The binder covers a surface of RelB, a bacterial addiction module antitoxin, where strands, the loops beside them and parts of helices come together. The patch is rich in arginine and lysine, with aromatic and aliphatic side chains among them. The binder is an antibody Fv, made of a heavy variable domain (VH) and a light variable domain (VL). All structures and effects described here come from computation, and none has been measured in an experiment.

Target sequence: MAVTFTVRYHSKVVADDIPALSPTWKERVRGAVESKLTLTPENYGKPLRQSLHGYRKLRVGDYRVVFRIERETVYVLAILHRSVVYKKAEERVKGKTF

Starting design: VH: QVQLLQGGAGLLKPSETLSLTCAVYGGSLSDFELSWIRQPPGKGLEWIGEIEVGEETTYNPSLESRISISVDTSKNQVFLRVRFVTAADTAVYFCSGFLQFPTSNELIVIWGQGTMVTVSS VL: DIVMTQSPLSLPVTPGEPASISCRSSQSLQLSGGYNFLVWYLQKPGQAPHLLIYLASDRASGVPGRFSGSGSGTDFTLKISRVEVEDVGVYYCMQDLRSPYTFGQGTKLEIK

Co-folded model of the target and the binder:
Amino acid sequence: MAVTFTVRYHSKVVADDIPALSPTWKERVRGAVESKLTLTPENYGKPLRQSLHGYRKLRVGDYRVVFRIERETVYVLAILHRSVVYKKAEERVKGKTF
Amino acid sequence: QVQLLQGGAGLLKPSETLSLTCAVYGGSLSDFELSWIRQPPGKGLEWIGEIEVGEETTYNPSLESRISISVDTSKNQVFLRVRFVTAADTAVYFCSGFLQFPTSNELIVIWGQGTMVTVSS
Amino acid sequence: DIVMTQSPLSLPVTPGEPASISCRSSQSLQLSGGYNFLVWYLQKPGQAPHLLIYLASDRASGVPGRFSGSGSGTDFTLKISRVEVEDVGVYYCMQDLRSPYTFGQGTKLEIK
């Protein structure tokens, strides 16, 4: 039986990251999350190191989806442009507001 | 301290294939998004494309049909190939690295020394 | 492609005087989250470019405080409060919002 993963978003992803995306980018990111992270998330994303140890990143064009997998849940920490995502992700890990 | 050291051919004839290398020292290739940028003599900069280990490459559409960028993680190297060169491909070629996970508050962008490539007539 | 236009293309200055370089983009570089994806590079004679400013206004590590970036949307400015002789070279703005990433034509700063 195939396992479907639940996706949960950090409060800043809901409040800031998703609203800042254009409609086209919202659709591309949603498609990537649905097709990759809800079914076989362990097959996607490059592992991150140091303060983001345990997280992975998924590349969607110029954007990055930073996430971790815990049991059957994917926790999305950030959905941001590549040039800002890692600094913001580090700040959010310290806050831990899921 | 991470450095990018470049190598490859300097003088080519028209229609030949340009082959350049960029080696990462003092760090892992896997930590960078690596780009190739070129600069014709006395002119500005043109982004050629970029690669990240384990990801698809991204190319400047104006050059896409003639270029390929690849990696060899065992050698910690990135490569640029440009097919069917002409005099218009004469330039200094740079590799540049964007650190995907900068430590603390630093954004790290590093550049190789550049390789002069001349395409003769 | 996003076109980047710099002015002036040539900027003769006297040491100790301020300098200002303008960069305009054909499309907004600002996302609704407030970030502006504009970078400034300096290429000193015979060298590779090196990073001065990212996100329009953030100084890179080791860059002197006399350099500052400002602007938003489509209009950006690099300022040097007091030009020093070692500041000579070609200044490039670059957008890194969307590939293909594109550069301005360059502004050559030189001593009068």

Residues are numbered sequentially along each chain, without an antibody numbering scheme. Binder residues are marked VH or VL, and unmarked residues belong to the target. Each step makes one substitution in the baseline, meaning the best design so far.

## Step 1: VL Ser32 to His

Does changing VL Ser32 to His, in CDR-L1, improve complementarity with the target?

Prediction: Yes, binding improves.

The small serine rests against Ala20 in a target helix. Histidine instead lies against Leu80 and His81 on a strand and hydrogen-bonds to the backbone of His81. Its ring offers both a flat surface and polar nitrogens, which probably suits this exposed stretch of strand. Farther away, VH Glu33 gains a salt bridge with Arg59, VH Glu52 settles against Lys46, and VH Asn105 meets Lys87. VL His32 joins the baseline.

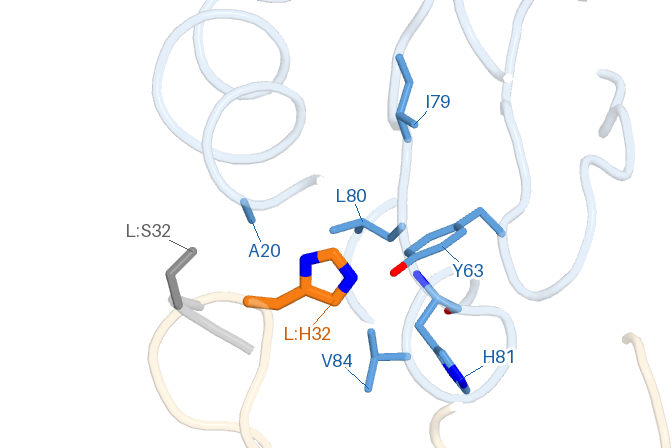
VL Ser32 to His near the target's Ala20, Leu80 and His81, with the old binder laid onto the new pose, the old side chain gray, the new one orange and target residues blue. Dashes in these pictures mark polar contacts in a single prediction; the text goes by what most predictions agree on, which may be fewer bonds.

## Step 2: VL Leu31 to Met

Would changing the neighbouring VL Leu31 to Met give the target a stronger partner than the baseline?

Prediction: No, a roughly equivalent one.

Both side chains touch Ala20 and Tyr63, so one flexible hydrophobic residue seems able to stand in for the other. VH Val53 loses its backbone hydrogen bond to Lys46 and VH Phe101 parts from Tyr86, with little apparent cost. The baseline keeps leucine.

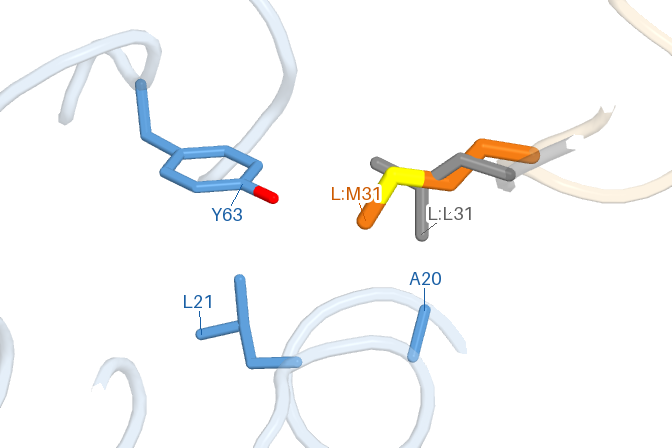
VL Leu31 to Met beside the target's Ala20, Leu21 and Tyr63.

## Step 3: VH Ser30 to Pro

How does changing VH Ser30 to Pro, in CDR-H1, affect the bound state?

Prediction: The bound state is essentially unaltered.

This position hydrogen-bonds to Lys46, in a target loop, through its backbone. Proline retains the bond, which suggests that the serine side chain matters little. The substitution is not carried forward.

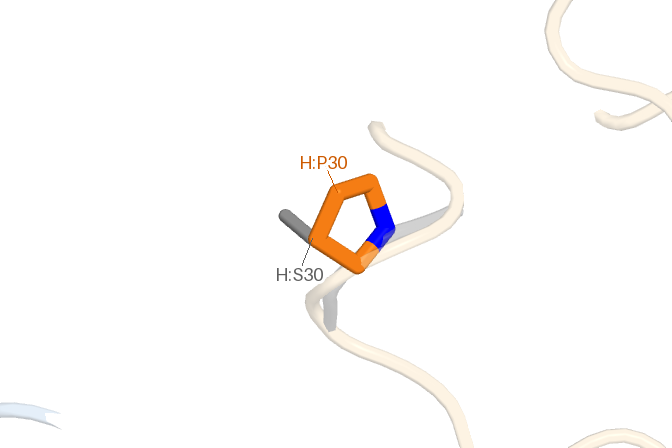
VH Ser30 to Pro, with no target residue close enough to be drawn.

## Step 4: VL Phe37 to Lys

Is binding increased, decreased or unchanged when VL Phe37, in CDR-L1, becomes Lys?

Prediction: Greatly decreased.

The phenyl ring lies across His81, Ser83 and Val84, where a target strand runs into a loop. With lysine, the complex cannot be modelled reliably, so its new contacts are unknown. Replacing a broad nonpolar ring with a thin, positive chain beside an already basic surface is a plausible cause. Phenylalanine stays.

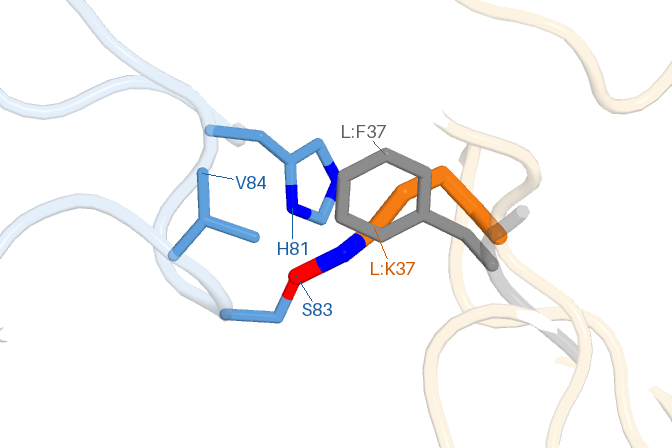
VL Phe37 to Lys with the target's His81, Ser83 and Val84.

## Step 5: VH Phe98 to Arg

Does changing VH Phe98 to Arg, in CDR-H3, make for a better match with the target?

Prediction: Yes, binding improves.

In the baseline, phenylalanine leans on Arg82. Arginine preserves that contact and adds a hydrogen bond to Ser83, although it brings two positive charges close together. The flat guanidinium groups of arginines can stack despite their charge, and nearby acidic residues such as VH Glu33 may soften the repulsion. The added bond probably outweighs the remaining penalty. VH Arg98 enters the baseline.

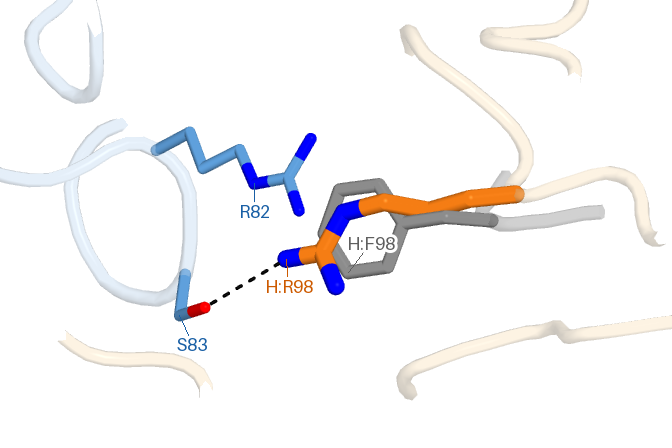
VH Phe98 to Arg next to the target's Arg82 and Ser83.

## Step 6: VL Leu55 to Glu

Does the target get a stronger partner if VL Leu55, in CDR-L2, becomes Glu?

Prediction: No, a much weaker one.

Leucine makes a hydrophobic contact with Val84. Glutamate gives this up and only grazes Lys87, without forming a salt bridge. The contact of VL Leu31 with Tyr63 and the backbone bond from VH Val53 to Lys46 also disappear. An acid may look attractive against a basic target, but this spot appears to need nonpolar cover for the valine. Leucine is retained.

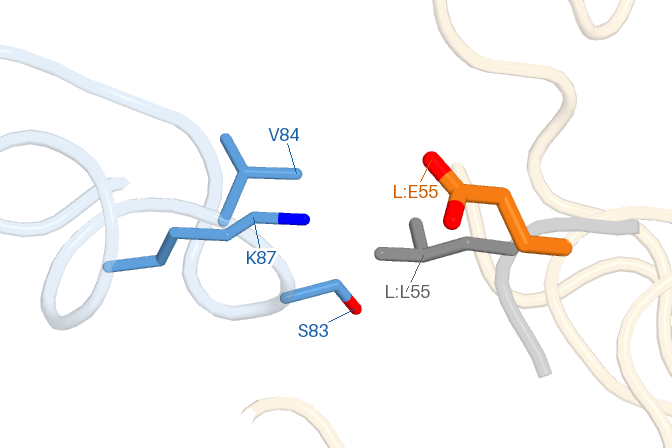
VL Leu55 to Glu near the target's Ser83, Val84 and Lys87.

## Step 7: VH Thr58 to Pro

What does changing VH Thr58 to Pro, in CDR-H2, do to the bound state?

Prediction: Its stability is about the same.

In this baseline, threonine makes only glancing contact with Arg59, and proline does likewise. There seems to be little for either to gain or lose, and threonine remains.

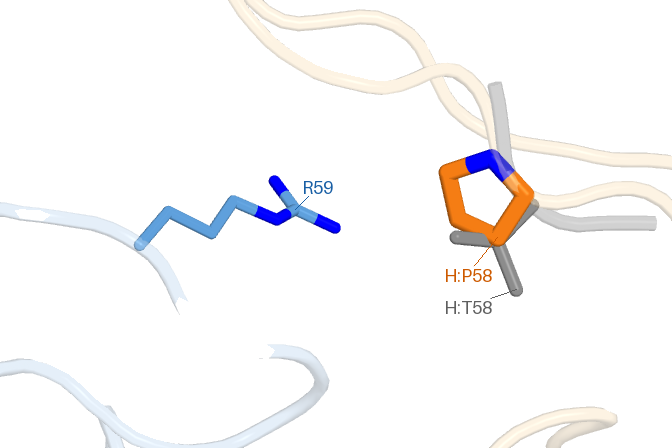
VH Thr58 to Pro beside the target's Arg59.

## Step 8: VH Arg98 to Lys

Does binding rise, fall or hold steady when VH Arg98 becomes Lys?

Prediction: It falls.

Lysine still puts a positive charge near Arg82, but it neither nestles against that residue nor bonds to Ser83. At Lys46, the contact from VH Glu52 and the backbone bond from VH Val53 are lost too. Lysine apparently pays the price of the charge without the benefits of arginine's flat, hydrogen-bonding tip. The baseline keeps arginine.

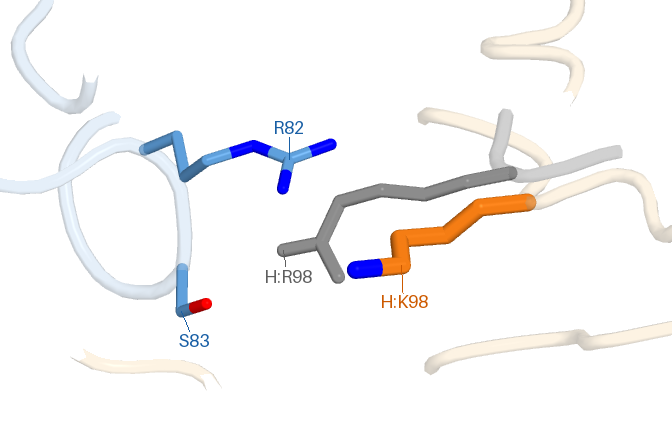
VH Arg98 to Lys with the target's Arg82 and Ser83.

## Step 9: VL Phe37 to Tyr

Is complementarity improved by changing VL Phe37 to Tyr?

Prediction: No, binding worsens sharply.

Tyrosine touches His81, Ser83 and Val84 just as phenylalanine does, so its own contacts do not explain the drop. However, VL His32 shifts toward Ala20, losing both Leu80 and its hydrogen bond to the His81 backbone, and VH Glu52 no longer rests against Lys46. The extra hydroxyl may crowd CDR-L1 out of position. Taken with the lysine result, this suggests a site that favors a purely nonpolar ring of limited size. Phenylalanine stays.

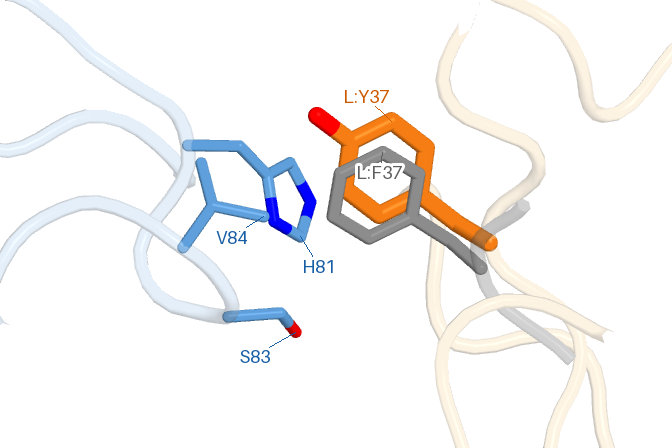
VL Phe37 to Tyr against the target's His81, Ser83 and Val84.

## Step 10: VH Glu50 to Pro

Would changing VH Glu50 to Pro, in CDR-H2, make the binder a stronger partner?

Prediction: No, a comparable one.

Glutamate forms salt bridges with Arg59 and Arg82, whereas proline has no lasting contact with the target. The neighbours rearrange: VH Glu33 takes over the salt bridge to Lys57 from VH Glu52 and leans on Arg59, while VH Glu55 moves from Arg59 to Ala32. VH Val53 also loses its bond to Lys46. The acidic cluster seems to have enough redundancy to absorb the loss of this member. The baseline keeps glutamate.

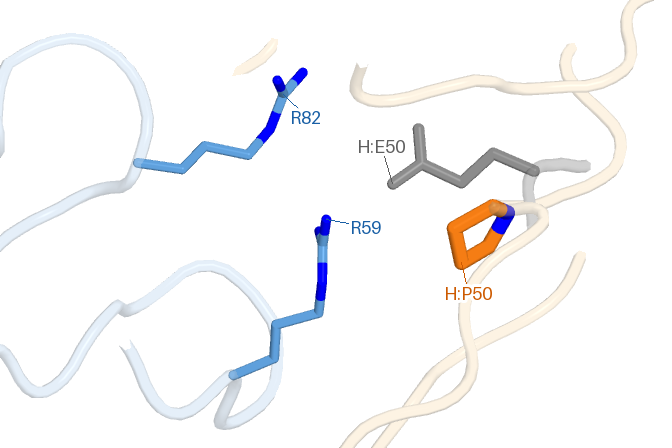
VH Glu50 to Pro near the target's Arg59 and Arg82.

## Step 11: VL Leu97 to Pro

How does the bound state respond when VL Leu97, in CDR-L3, becomes Pro?

Prediction: It is strongly destabilised.

The backbone of VL Leu97 hydrogen-bonds to His81. Proline loses this bond and only brushes Asp62 and His81. VL Tyr101, in the same loop, loses its hydrogen bond to Arg82, and VL His32 replaces VL Leu31 against Tyr63. Proline restricts backbone angles and has no amide hydrogen, so it probably disturbs the loop shape on which these bonds depend. Leucine is kept.

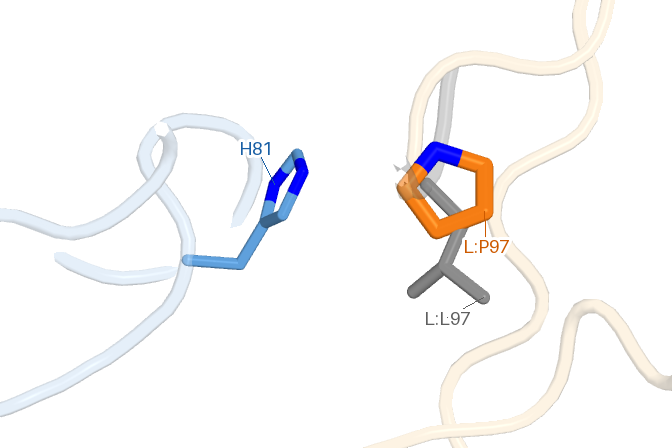
VL Leu97 to Pro beside the target's His81.

## Step 12: VH Ser30 to Pro

With VH Arg98 now in the baseline, does changing VH Ser30 to Pro increase binding, decrease it or leave it unchanged?

Prediction: Binding is virtually unchanged.

Here serine is only marginally in touch with Lys46, while proline makes the backbone hydrogen bond to it. VH Thr103 also picks up a contact with Glu90. Neither gain translates into a clear predicted advantage, so serine remains.

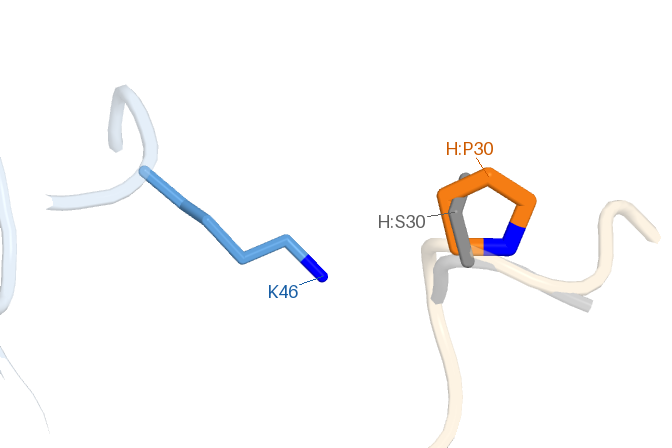
VH Ser30 to Pro near the target's Lys46.

## Step 13: VH Arg98 to Asp

Does changing VH Arg98 to Asp complement the target better?

Prediction: No, binding worsens.

Aspartate turns the like-charge pairing with Arg82 into a salt bridge. Yet the shorter side chain gives up the close packing with Arg82 and the hydrogen bond to Ser83, and the same Lys46 contacts vanish as with lysine. Of the residues tried here, only arginine both lies against Arg82 and bonds to Ser83, which suggests that this combination matters more than the sign of the charge. Arginine stays.

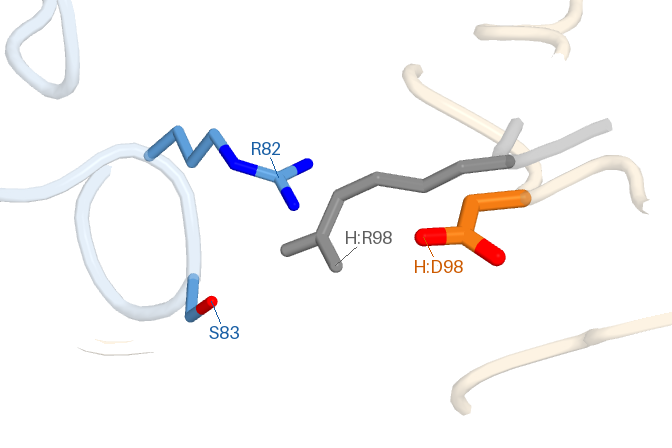
VH Arg98 to Asp with the target's Arg82 and Ser83.

## Step 14: VH Thr57 to Ile

Is the binder a stronger partner once VH Thr57, in CDR-H2, becomes Ile?

Prediction: No, it is about equivalent.

Neither residue engages the target consistently, so the added hydrophobic surface appears to have nothing to cover. The baseline keeps threonine.

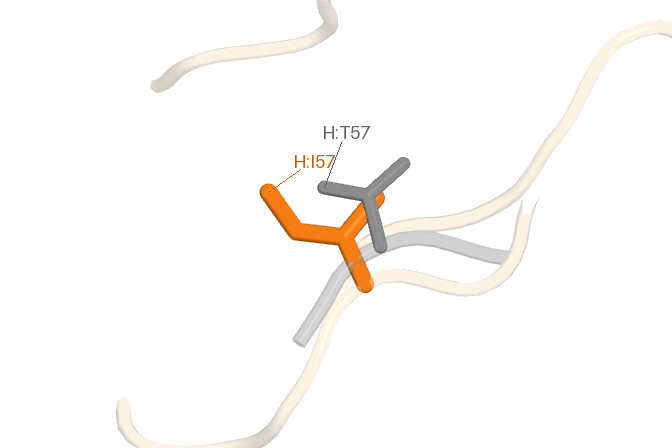
VH Thr57 to Ile, with no target residue near enough to appear.

## Step 15: VH Gln100 to Val

What is the impact on the bound state of changing VH Gln100 to Val, in CDR-H3?

Prediction: The bound state is largely unaffected.

Glutamine hydrogen-bonds to Lys57. Valine's side chain cannot, and it merely skims Tyr86, while VH Glu52 stops leaning on Lys46. The lost bond seems dispensable, perhaps because water can satisfy an exposed lysine just as well. The substitution is not kept.

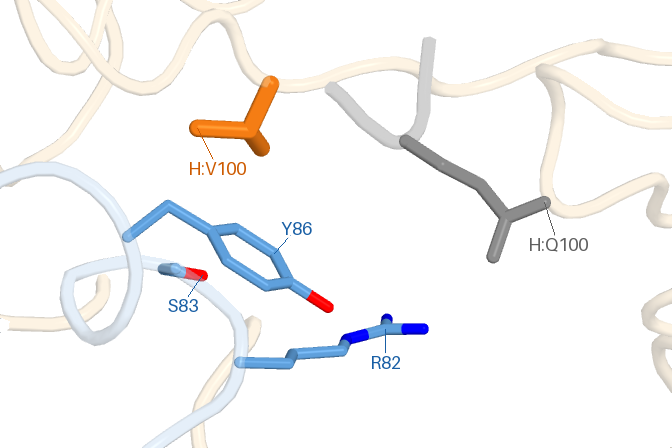
VH Gln100 to Val near the target's Arg82, Ser83 and Tyr86, with the old binder laid onto the new pose.

## Step 16: VH Leu107 to Ile

Is binding increased, decreased or unchanged when VH Leu107, in CDR-H3, becomes Ile?

Prediction: Increased.

Neither side chain has a persistent contact with the target, so the effect is presumably indirect. Isoleucine branches closer to the backbone and may alter how the loop sits. In the model, VH Thr103 leaves Gln50 for Leu52 and Glu90, and VH Asn105 comes to rest on Val84. These gains may outweigh the loss of the salt bridge from VH Asp31 to Arg49 and of the close contact between VH Glu52 and Lys46. VH Ile107 joins the baseline.

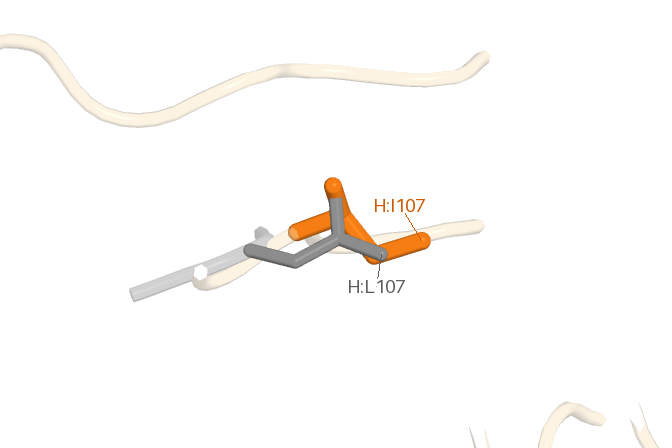
VH Leu107 to Ile, with no target residue within drawing range.

## The resulting design

The best design overall combines VL Ser32 to His, VH Phe98 to Arg and VH Leu107 to Ile. It is predicted to bind far better than the starting design, and its interface is modelled with confidence.

Final design: VH: QVQLLQGGAGLLKPSETLSLTCAVYGGSLSDFELSWIRQPPGKGLEWIGEIEVGEETTYNPSLESRISISVDTSKNQVFLRVRFVTAADTAVYFCSGRLQFPTSNEIIVIWGQGTMVTVSS VL: DIVMTQSPLSLPVTPGEPASISCRSSQSLQLHGGYNFLVWYLQKPGQAPHLLIYLASDRASGVPGRFSGSGSGTDFTLKISRVEVEDVGVYYCMQDLRSPYTFGQGTKLEIK

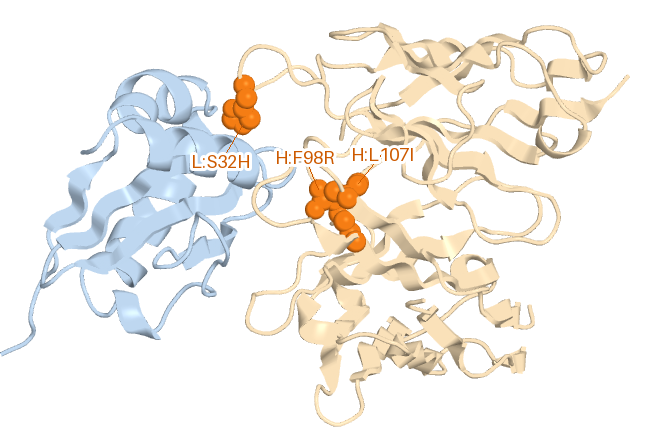
The whole final complex, with the target pale blue, the binder pale orange and the side chains that differ from the start shown as orange spheres.

## What this target wants

The predictions favor a close fit around the target's Leu80 to Val84. That means a hydrogen-bonding ring at VL His32, an unadorned phenyl ring at VL Phe37 and a hydrophobic side chain at VL Leu55 to cover Val84. CDR-L3 should keep the backbone bonds from VL Asp96 and VL Leu97 to His81, along with the bonds from VL Tyr101 to Asp62 and Arg82.

At VH position 98, the models favor arginine, which lies against Arg82 and reaches Ser83. They also favor VH Ile107, probably for its influence on CDR-H3. VH Glu33, VH Glu50 and VH Glu52 pair with the basic patch of Lys46, Lys57, Arg59, Arg64 and Arg82, though VH Glu50 appears expendable. VH positions 30, 57, 58 and 100 and VL position 31 tolerate the substitutions tried, without predicted gain.

The predictions disfavor lysine or tyrosine at VL position 37, glutamate at VL position 55, proline at VL position 97, and lysine or aspartate at VH position 98. Although this surface is basic, the modelled results discourage trading a well-fitted side chain for an opposite charge alone.